The target is a DUF4937 domain-containing protein from Pontibacillus.

Target sequence: MYIKKIVCTVQEEKREAFDQAQRQWAPLSQVSGFLGQVGGWNGDDAVIIAFWESKEAYKSFMEDVHDQIFNHNRQKNTYNSISVTLCKTNKIYTQLREALLETNTISMNKTDQRLFTMIASDEHSEEVIYLAFHPNEKGDIRLYHPWTVLPNE

Starting minibinder: MSKKEKLFEEIIKLIEKYLGNNKEQFEKIKKMVKKAFELKKKKNKSKKEKKKLKEKVDKIIDDLEDKFGDMGLKKEYKEVKELIKKLFFEE

The two are predicted to dock like this:
């Protein structure tokens, strides 16, 4: 499984434009190998987390679909800066869809093992991401459900 | 400074032009390009070792292009890509 983390810095005057653009990713639900996408706010940062079955599915999406949606939404003009991290895990997470539906906040620190958690690593560095999925307000990233996209069943 | 080292420095300067406002992201990408460059410079004793190093370099460069695409910098990457071709894929 591959996990894409996007962090955009969004100043106040751009927040509405970012929100409107980020709501337009519903076509992801039809993309082969897409497993889900969530997003939300951490202060002035918009954080988007997407889940892909394989690197091949992600690359096919980047080649064939991404630019049409991104450019149509005018997404590039909606943020002040962007960072993208692609990480890999060899674990199978069969409860991901349920976790995304029930999650209210996410934290990226090492956390209590009683929560649904994911660990993944960057292929080009020693960077590791931790994701803990909270049904409550304890996480630093407050999910904004209009940005949630789930795969078609 | 060699021709290839000058190309490497030119690539880094061009990437800084587009990413300098995000220092963390710039440093990560600089490390990716530097890793690919160091792998390219290695002298290999066998055909098998040369093939493995080329595959590693090709993977890094392919992932770099996707990363720029994800950041919405596909037009900007076209200029970087021409220098990448000269450094990594031409003699």
């Amino acid at each position: 499984m591959y996990i894409k983390k996007i962090v955009c810095t969004v100043q106040e005057e751009k927040r509405e434009a970012f929100d409107q653009a980020q709501r337009q990713w519903a076509p992801l639900s039809q993309v082969s190998g897409f497993l889900g996408q969530v997003g939300g706010w951490n202060g002035d940062d918009a954080v988007i987390i997407a889940f892909w079955e394989s690197k091949e599915a992600y690359k096919s999406f980047m080649e064939d679909v991404h630019d049409q949606i991104f450019n149509h939404n005018r997404q590039k003009n909606t943020y002040n800066s962007i960072s993208v991290t692609l990480c890999k895990t060899n674990k199978i997470y069969t409860q991901l869809r349920e976790a995304l539906l029930e999650t209210n906040t996410i934290s990226m620190n090492k956390t209590d093992q009683r929560l649904f958690t994911m660990i993944a690593s960057d292929e080009h560095s020693e960077e590791v991401i931790y994701l803990a999925f909270h049904p409550n307000e304890k996480g630093d990233i407050r999910l904004y459900h209009p940005w949630t996209v789930l795969p078609n069943e | 400074m060699s021709k290839k080292e000058k190309l490497f420095e030119e690539i880094i300067k061009l990437i800084e032009k587009y990413l300098g406002n995000n220092k963390e992201q710039f440093e990560k990408i600089k490390k990716m390009v530097k890793k690919a460059f160091e792998l390219k410079k290695k002298k290999n004793k066998s055909k098998k070792e040369k093939k493995k190093l080329k595959e590693k370099v090709d993977k890094i460069i392919d992932d770099l292009e996707d990363k720029f695409g994800d950041m919405g910098l596909k037009k900007e990457y076209k200029e970087v890509k021409e220098l990448i071709k000269k450094l990594f894929f031409e003699e």

Every structure and binding change here is a model's prediction, not a measurement.

## Mutant 1

Q: The binder's E76, in helix 4, forms a salt bridge with the target's K76. What does E76M do?

A: The modelled interface deteriorates sharply, and the mutant cannot be placed reliably on the target. Methionine has no charge to offer the lysine, which may explain the loss.

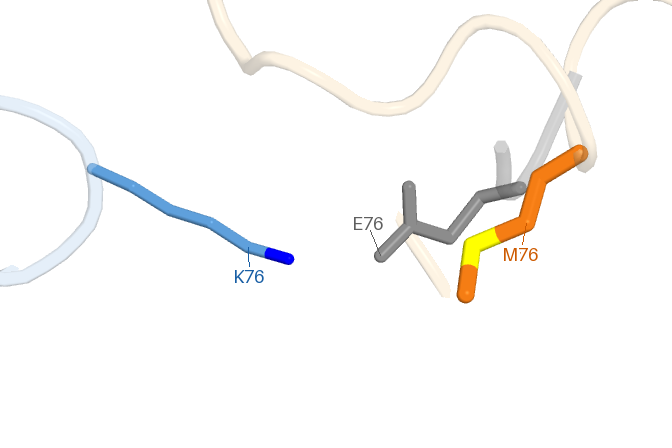
E76M near target K76, with the old side chain gray, the new one orange and target residues blue. The close-ups each come from a single predicted structure, whose polar contacts are dashed; the description keeps to bonds found in a majority of the models.

## Mutant 2

Q: In binder helix 3, D63 forms salt bridges with target K55 and K59 and hydrogen-bonds to H124, while D66 also pairs with target K59. How do D63L and D66Y fare together?

A: The pair is predicted to bind far worse, with no dependable binding arrangement. Removing both acids beside the target's lysines may be costly, as may the added bulk.

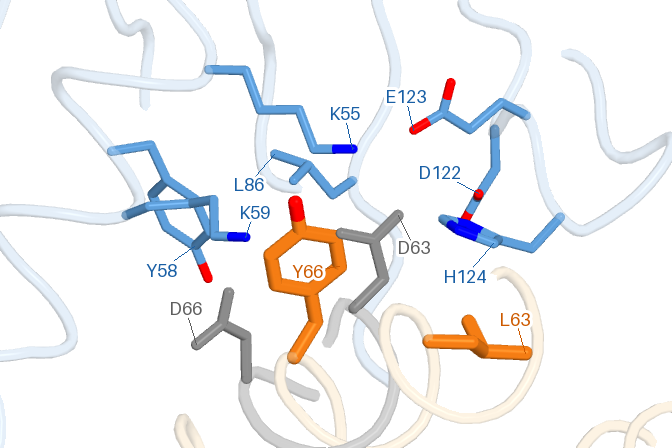
D63L and D66Y near target K55, K59, L86 and H124.

## Mutant 3

Q: Binder M71 ends helix 3 against target I82 and V84. Its backbone hydrogen-bonds to target Y79, and that of the following loop residue, G72, to target K76. What follows from M71F with G72I?

A: This mutant badly underperforms in silico, and its position is uncertain. The ring may fit poorly, or the turn may need glycine's flexibility.

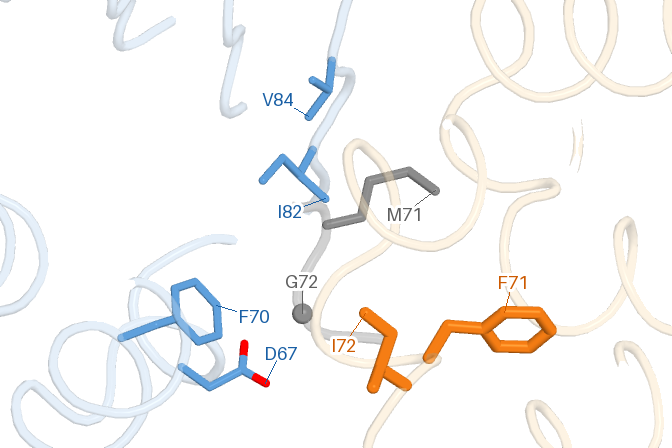
M71F and G72I, laid onto the earlier design's pose, near target F70, I82 and V84.

## Mutant 4

Q: What about M71Y alone, replacing the same methionine beside target I82 and V84?

A: Predicted binding is again far worse, and no convincing complex emerges. Since glycine is retained this time, the result suggests that this site suits a flexible chain better than a rigid aromatic ring.

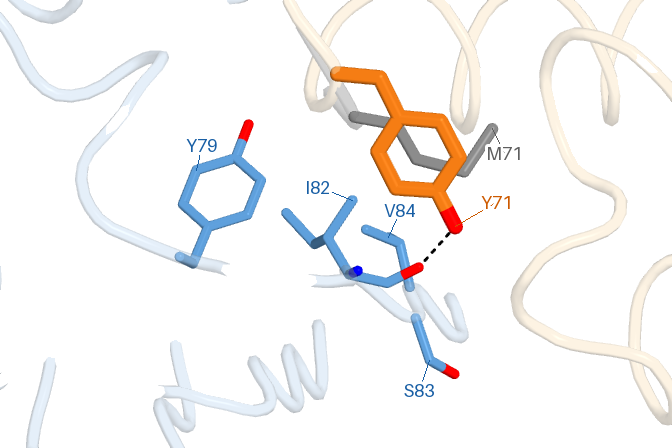
M71Y near target Y79, I82 and V84.

## Mutant 5

Q: The binder's last residue, E91, has no lasting contact with the target. Does E91D matter?

A: It underperforms in silico, though less severely than the earlier mutants, and its placement is unreliable. The contacts do not explain this. The starting design remains the parent sequence.

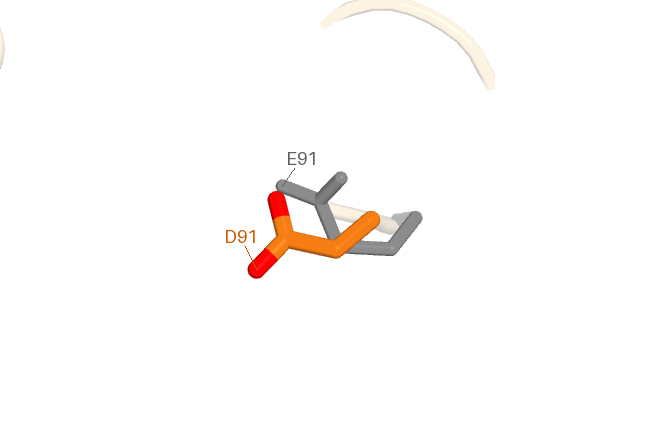
E91D, with no target residue close enough to draw.

## Mutant 6

Q: M32, in binder helix 2, rests against target H124. D70, in helix 3, pairs with target K4, hydrogen-bonds to Y58 and lies against M62 and V84. What happens with M32K and D70S?

A: The modelled interface improves greatly, and this becomes the parent sequence. K32 hydrogen-bonds to the backbone of target H124, while S70 hydrogen-bonds to target K4 and touches V84. Binder N21 and Q25 gain hydrogen bonds to the target's I82 backbone as binder N22 loses its own.

Serine may fit this partly hydrophobic site more easily than a charged aspartate, but neither substitution can be credited separately.

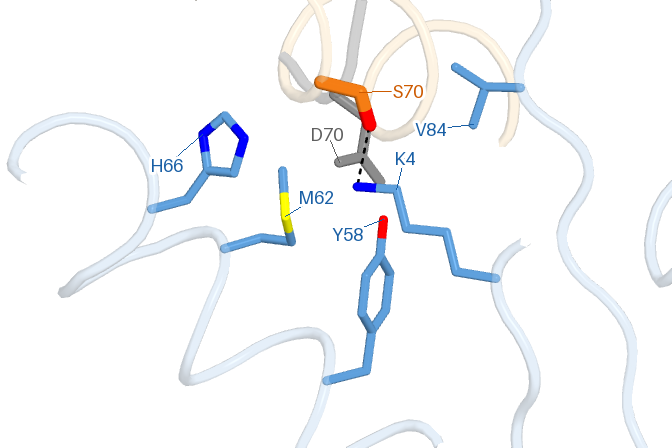
D70S among target K4, Y58, M62, H66 and V84.

## Mutant 7

Q: Binder Q25, in helix 2, hydrogen-bonds to the backbone of target I82 and V84. Binder K74, in helix 4, pairs with target D67 and bonds to the M62 backbone. How does Q25K with K74S compare?

A: It is predicted to bind far worse than the parent sequence, with no trustworthy docked position. Lysine cannot both donate and accept hydrogen bonds as glutamine's amide does, and serine lacks lysine's reach and charge. Either loss could be responsible.

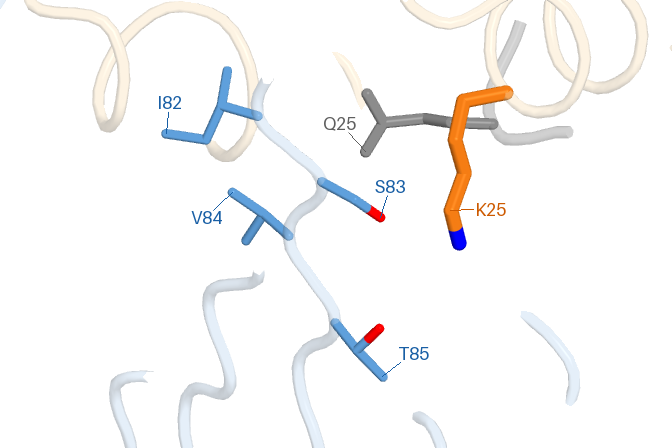
Q25K beside target I82, S83, V84 and T85.

## Mutant 8

Q: K56, in binder helix 3, makes no persistent target contact. What does K56L change?

A: The modelled interface holds level, and the substitution is not kept. Leucine also stays clear of the target, which probably explains the indifference, although binder G69 gains a backbone hydrogen bond to target H66.

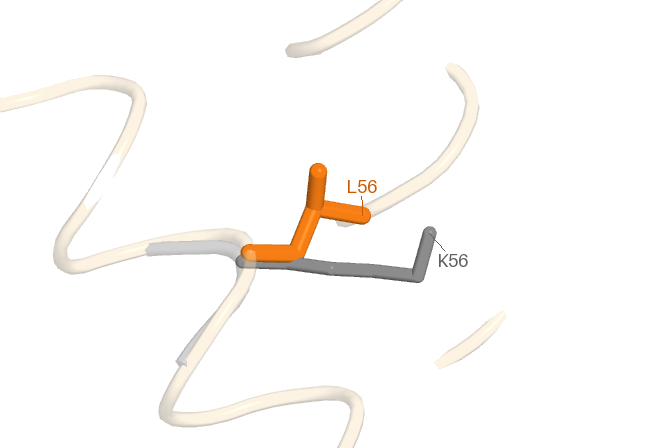
K56L, with no target residue close enough to draw.

## Mutant 9

Q: G69, in binder helix 3, only grazes target M62, H66 and D67. What comes of G69Y?

A: The mutant outperforms the parent sequence in silico and replaces it. Y69 lies against target M62 and E63, hydrogen-bonds to E63 and makes a backbone hydrogen bond to H66. Binder K74 loses its bond to the M62 backbone. Tyrosine probably fills space that glycine leaves empty, with a ring suited to methionine and a hydroxyl suited to glutamate.

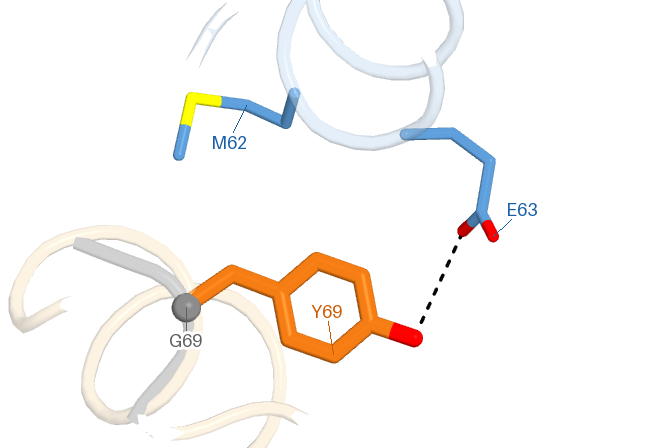
G69Y beside target M62 and E63.

## Mutant 10

Q: Binder K32 bonds to the backbone of target H124. Binder D62, in helix 3, now pairs with target K55 and K59 and also hydrogen-bonds to H124. What do K32I and D62H do?

A: Together they make the modelled interface deteriorate markedly. I32 has no steady partner, and H62 merely brushes target H124. Hydrogen bonds from binder N21 and Y69 also disappear, though Q25 gains one to target S83. Losing the polar links around H124 and the lysines is a likely cause, but each substitution's share is unknown.

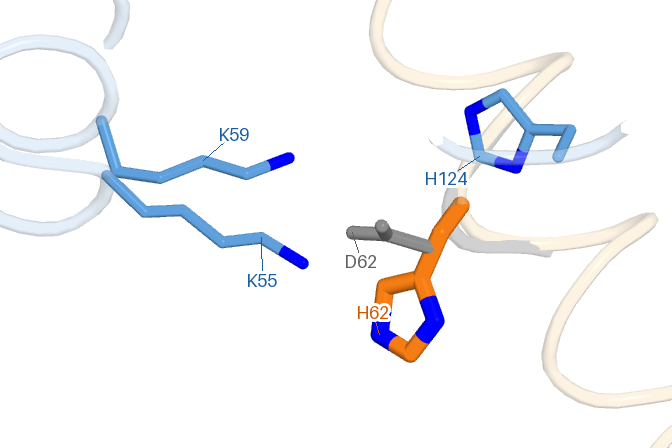
D62H near target K55, K59 and H124.

## Mutant 11

Q: Binder D66, in helix 3, still forms a salt bridge with target K59. How does D66V fare?

A: Predicted binding is better, so this is the new parent sequence. V66 nestles against target L86. That hydrophobic contact apparently outweighs the loss of the salt bridges from binder D66 and D62 to target K59, and of Y69's backbone bond to target H66. Mutant 2's tyrosine here is much larger and comes with D63L, so that result does not rule out a compact nonpolar residue.

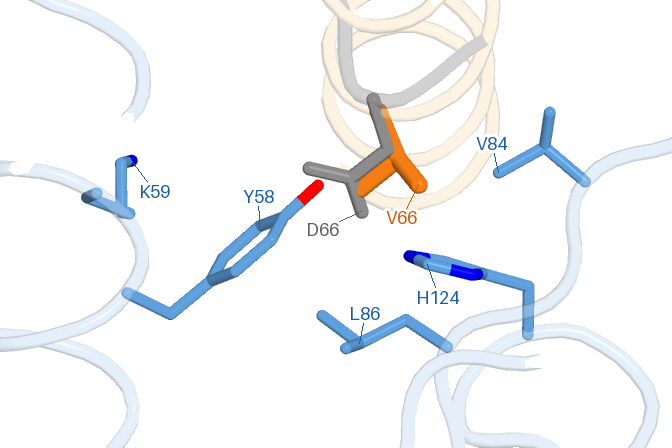
D66V near target Y58, K59, V84 and L86.

## Mutant 12

Q: Binder D62 pairs with target K55 and hydrogen-bonds to H124, close to the like-charged E123. Binder D63 now simply leans on H124. What is the effect of D62E with D63N?

A: Predicted binding is about the same, and the parent sequence stays. E62 reaches both target K55 and K59, and both new residues touch H124, but the hydrogen bonds to it from binder positions 62 and 32 are gone. Gains and losses may cancel, and position 63 seems not to need a charge in this setting.

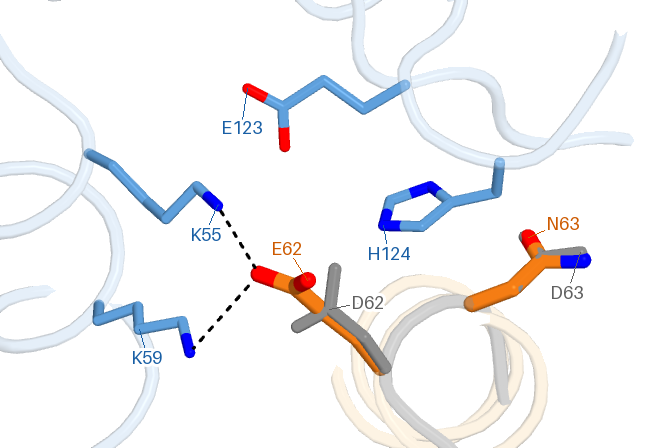
D62E and D63N near target K55, K59, E123 and H124.

## Mutant 13

Q: The binder's own K59, in helix 3, forms a salt bridge with target E126. Does K59R make a difference?

A: In silico the two perform alike, so lysine stays. Arginine makes the same salt bridge, suggesting that either long, positive side chain can serve.

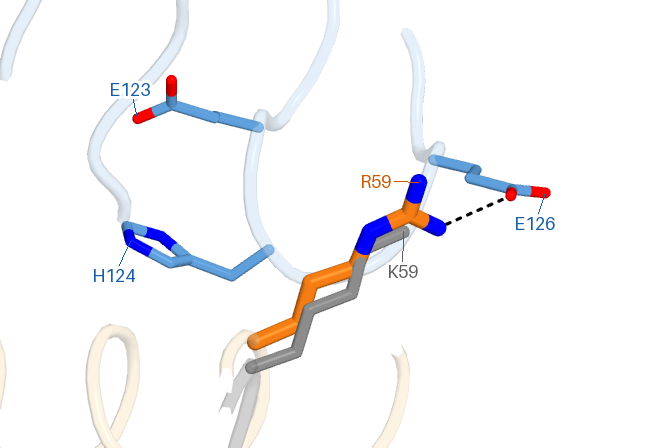
K59R near target E123, H124 and E126.

## Mutant 14

Q: Binder S70 hydrogen-bonds to target K4 and touches V84. What happens with S70M?

A: The modelled interface deteriorates steeply. M70 touches target K4, I6, H66 and V84, but the hydrogen bond to K4 is lost, as is binder N21's bond to the I82 backbone. Methionine may be too large here, shifting the binder along the target's strand. Touching more residues need not mean a better fit.

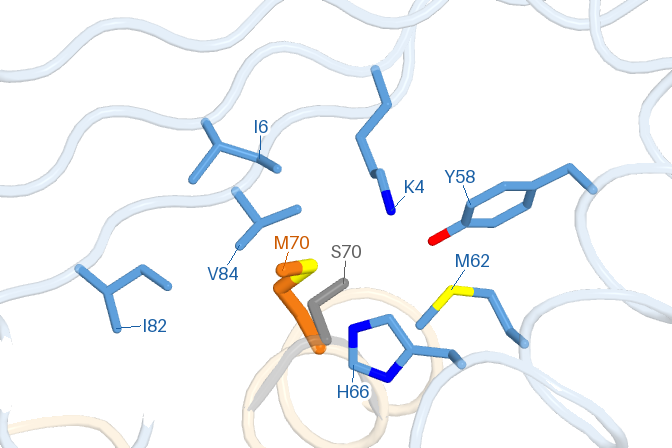
S70M among target K4, I6, H66 and V84.

## Mutant 15

Q: Binder K59 pairs with target E126, and binder D62 engages target K55 and H124. What if K59R and D62E are combined?

A: The mutant neither outperforms nor underperforms in silico, and is set aside. R59 now rests on target H124 instead of pairing with E126, and E62 retains only the salt bridge to K55. Preserving the charges may matter more than their exact partners.

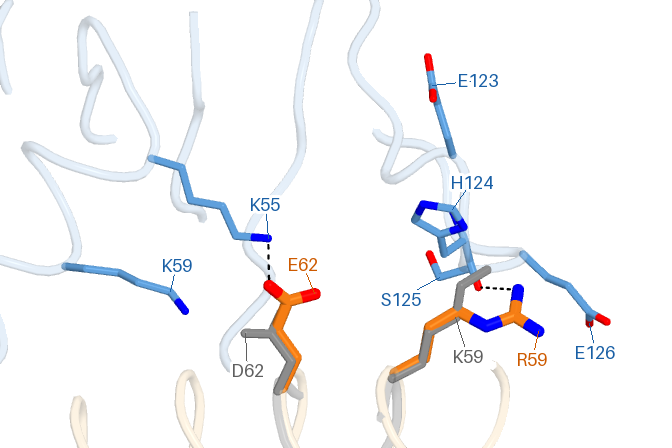
K59R and D62E near target K55, H124 and E126.

## Mutant 16

Q: N22, in a binder loop, only skims target S81, I82 and S83. What does N22W bring?

A: Predicted binding hardly moves, and asparagine is retained. W22 spreads across those residues and reaches target V7 and T9. The contacts do not explain why this extra coverage brings no benefit.

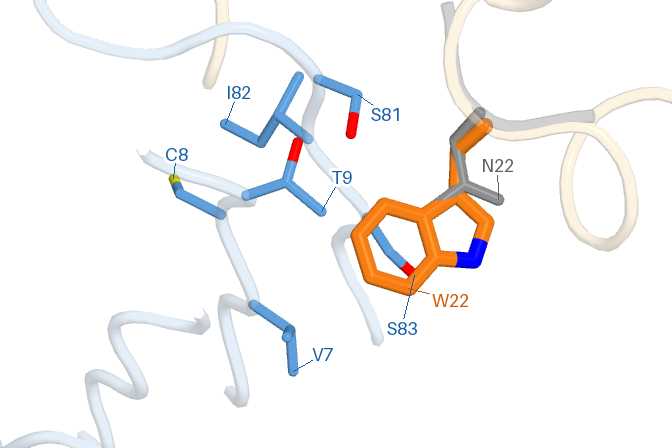
N22W near target V7, T9, S81, I82 and S83.

## Mutant 17

Q: In binder helix 3, D62 pairs with target K55 and bonds to H124, while E65 pairs with target K59. How do D62R and E65M fare?

A: This mutant is predicted to bind far worse, and the model finds no reliable placement. Both acids facing the lysines are gone, and arginine may add repulsion, though the two effects cannot be separated.

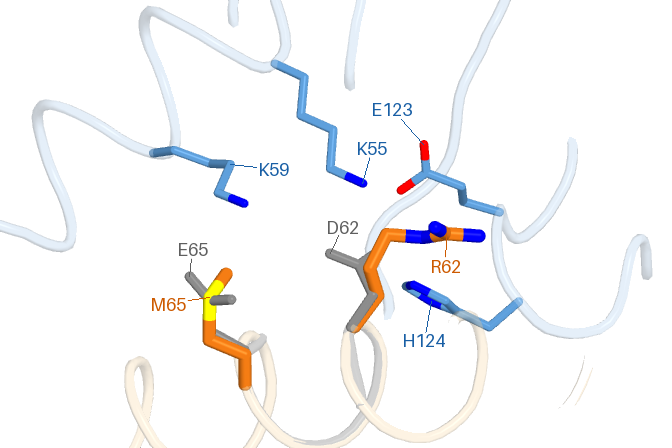
D62R and E65M, laid onto the earlier design's pose, near target K55, K59, E123 and H124.

## What the predictions favor

The best design is mutant 11, which carries M32K, D66V, G69Y and D70S. It is predicted to bind far better than the starting design, with a confidently modelled interface.

Final sequence: MSKKEKLFEEIIKLIEKYLGNNKEQFEKIKKKVKKAFELKKKKNKSKKEKKKLKEKVDKIIDDLEVKFYSMGLKKEYKEVKELIKKLFFEE

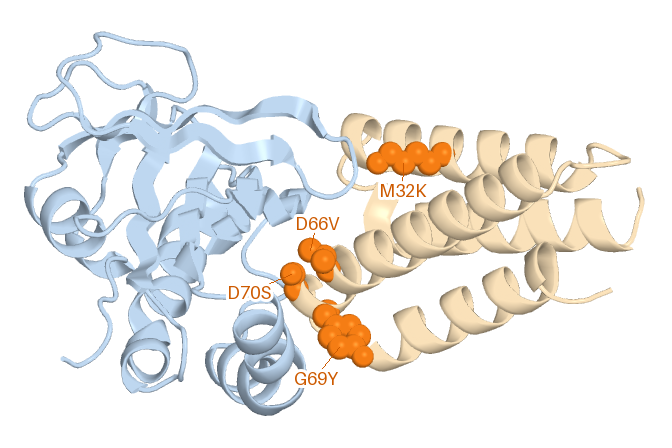
The final complex, with the target pale blue, the binder pale orange and side chains that differ from the start as orange spheres.

Along the target strand from S81 to L86, the predictions favor polar groups that meet the backbone, supplied by binder N21, Q25 and K67. Beside them, they favor compact valine at binder position 66 against target L86, small polar serine at 70 against K4 and V84, and flexible methionine at 71 against I82. Over the neighboring target helix there is room for tyrosine at 69, against M62 and E63, with lysine at 74 reaching D67.

Around the target's K55 and K59, the favored designs keep acids at binder positions 62 and 65. They also present positive side chains to the target's H124 to E127 stretch, from binder positions 28, 32 and 59. Several of these preferences rest on contacts or paired substitutions rather than isolated tests.

The predictions argue against methionine's bulk at 70, an aromatic ring at 71, and combinations that remove the acid at 62 or the polar contacts at 25 and 74. Extra surface coverage alone, as with tryptophan at 22, brings no predicted gain.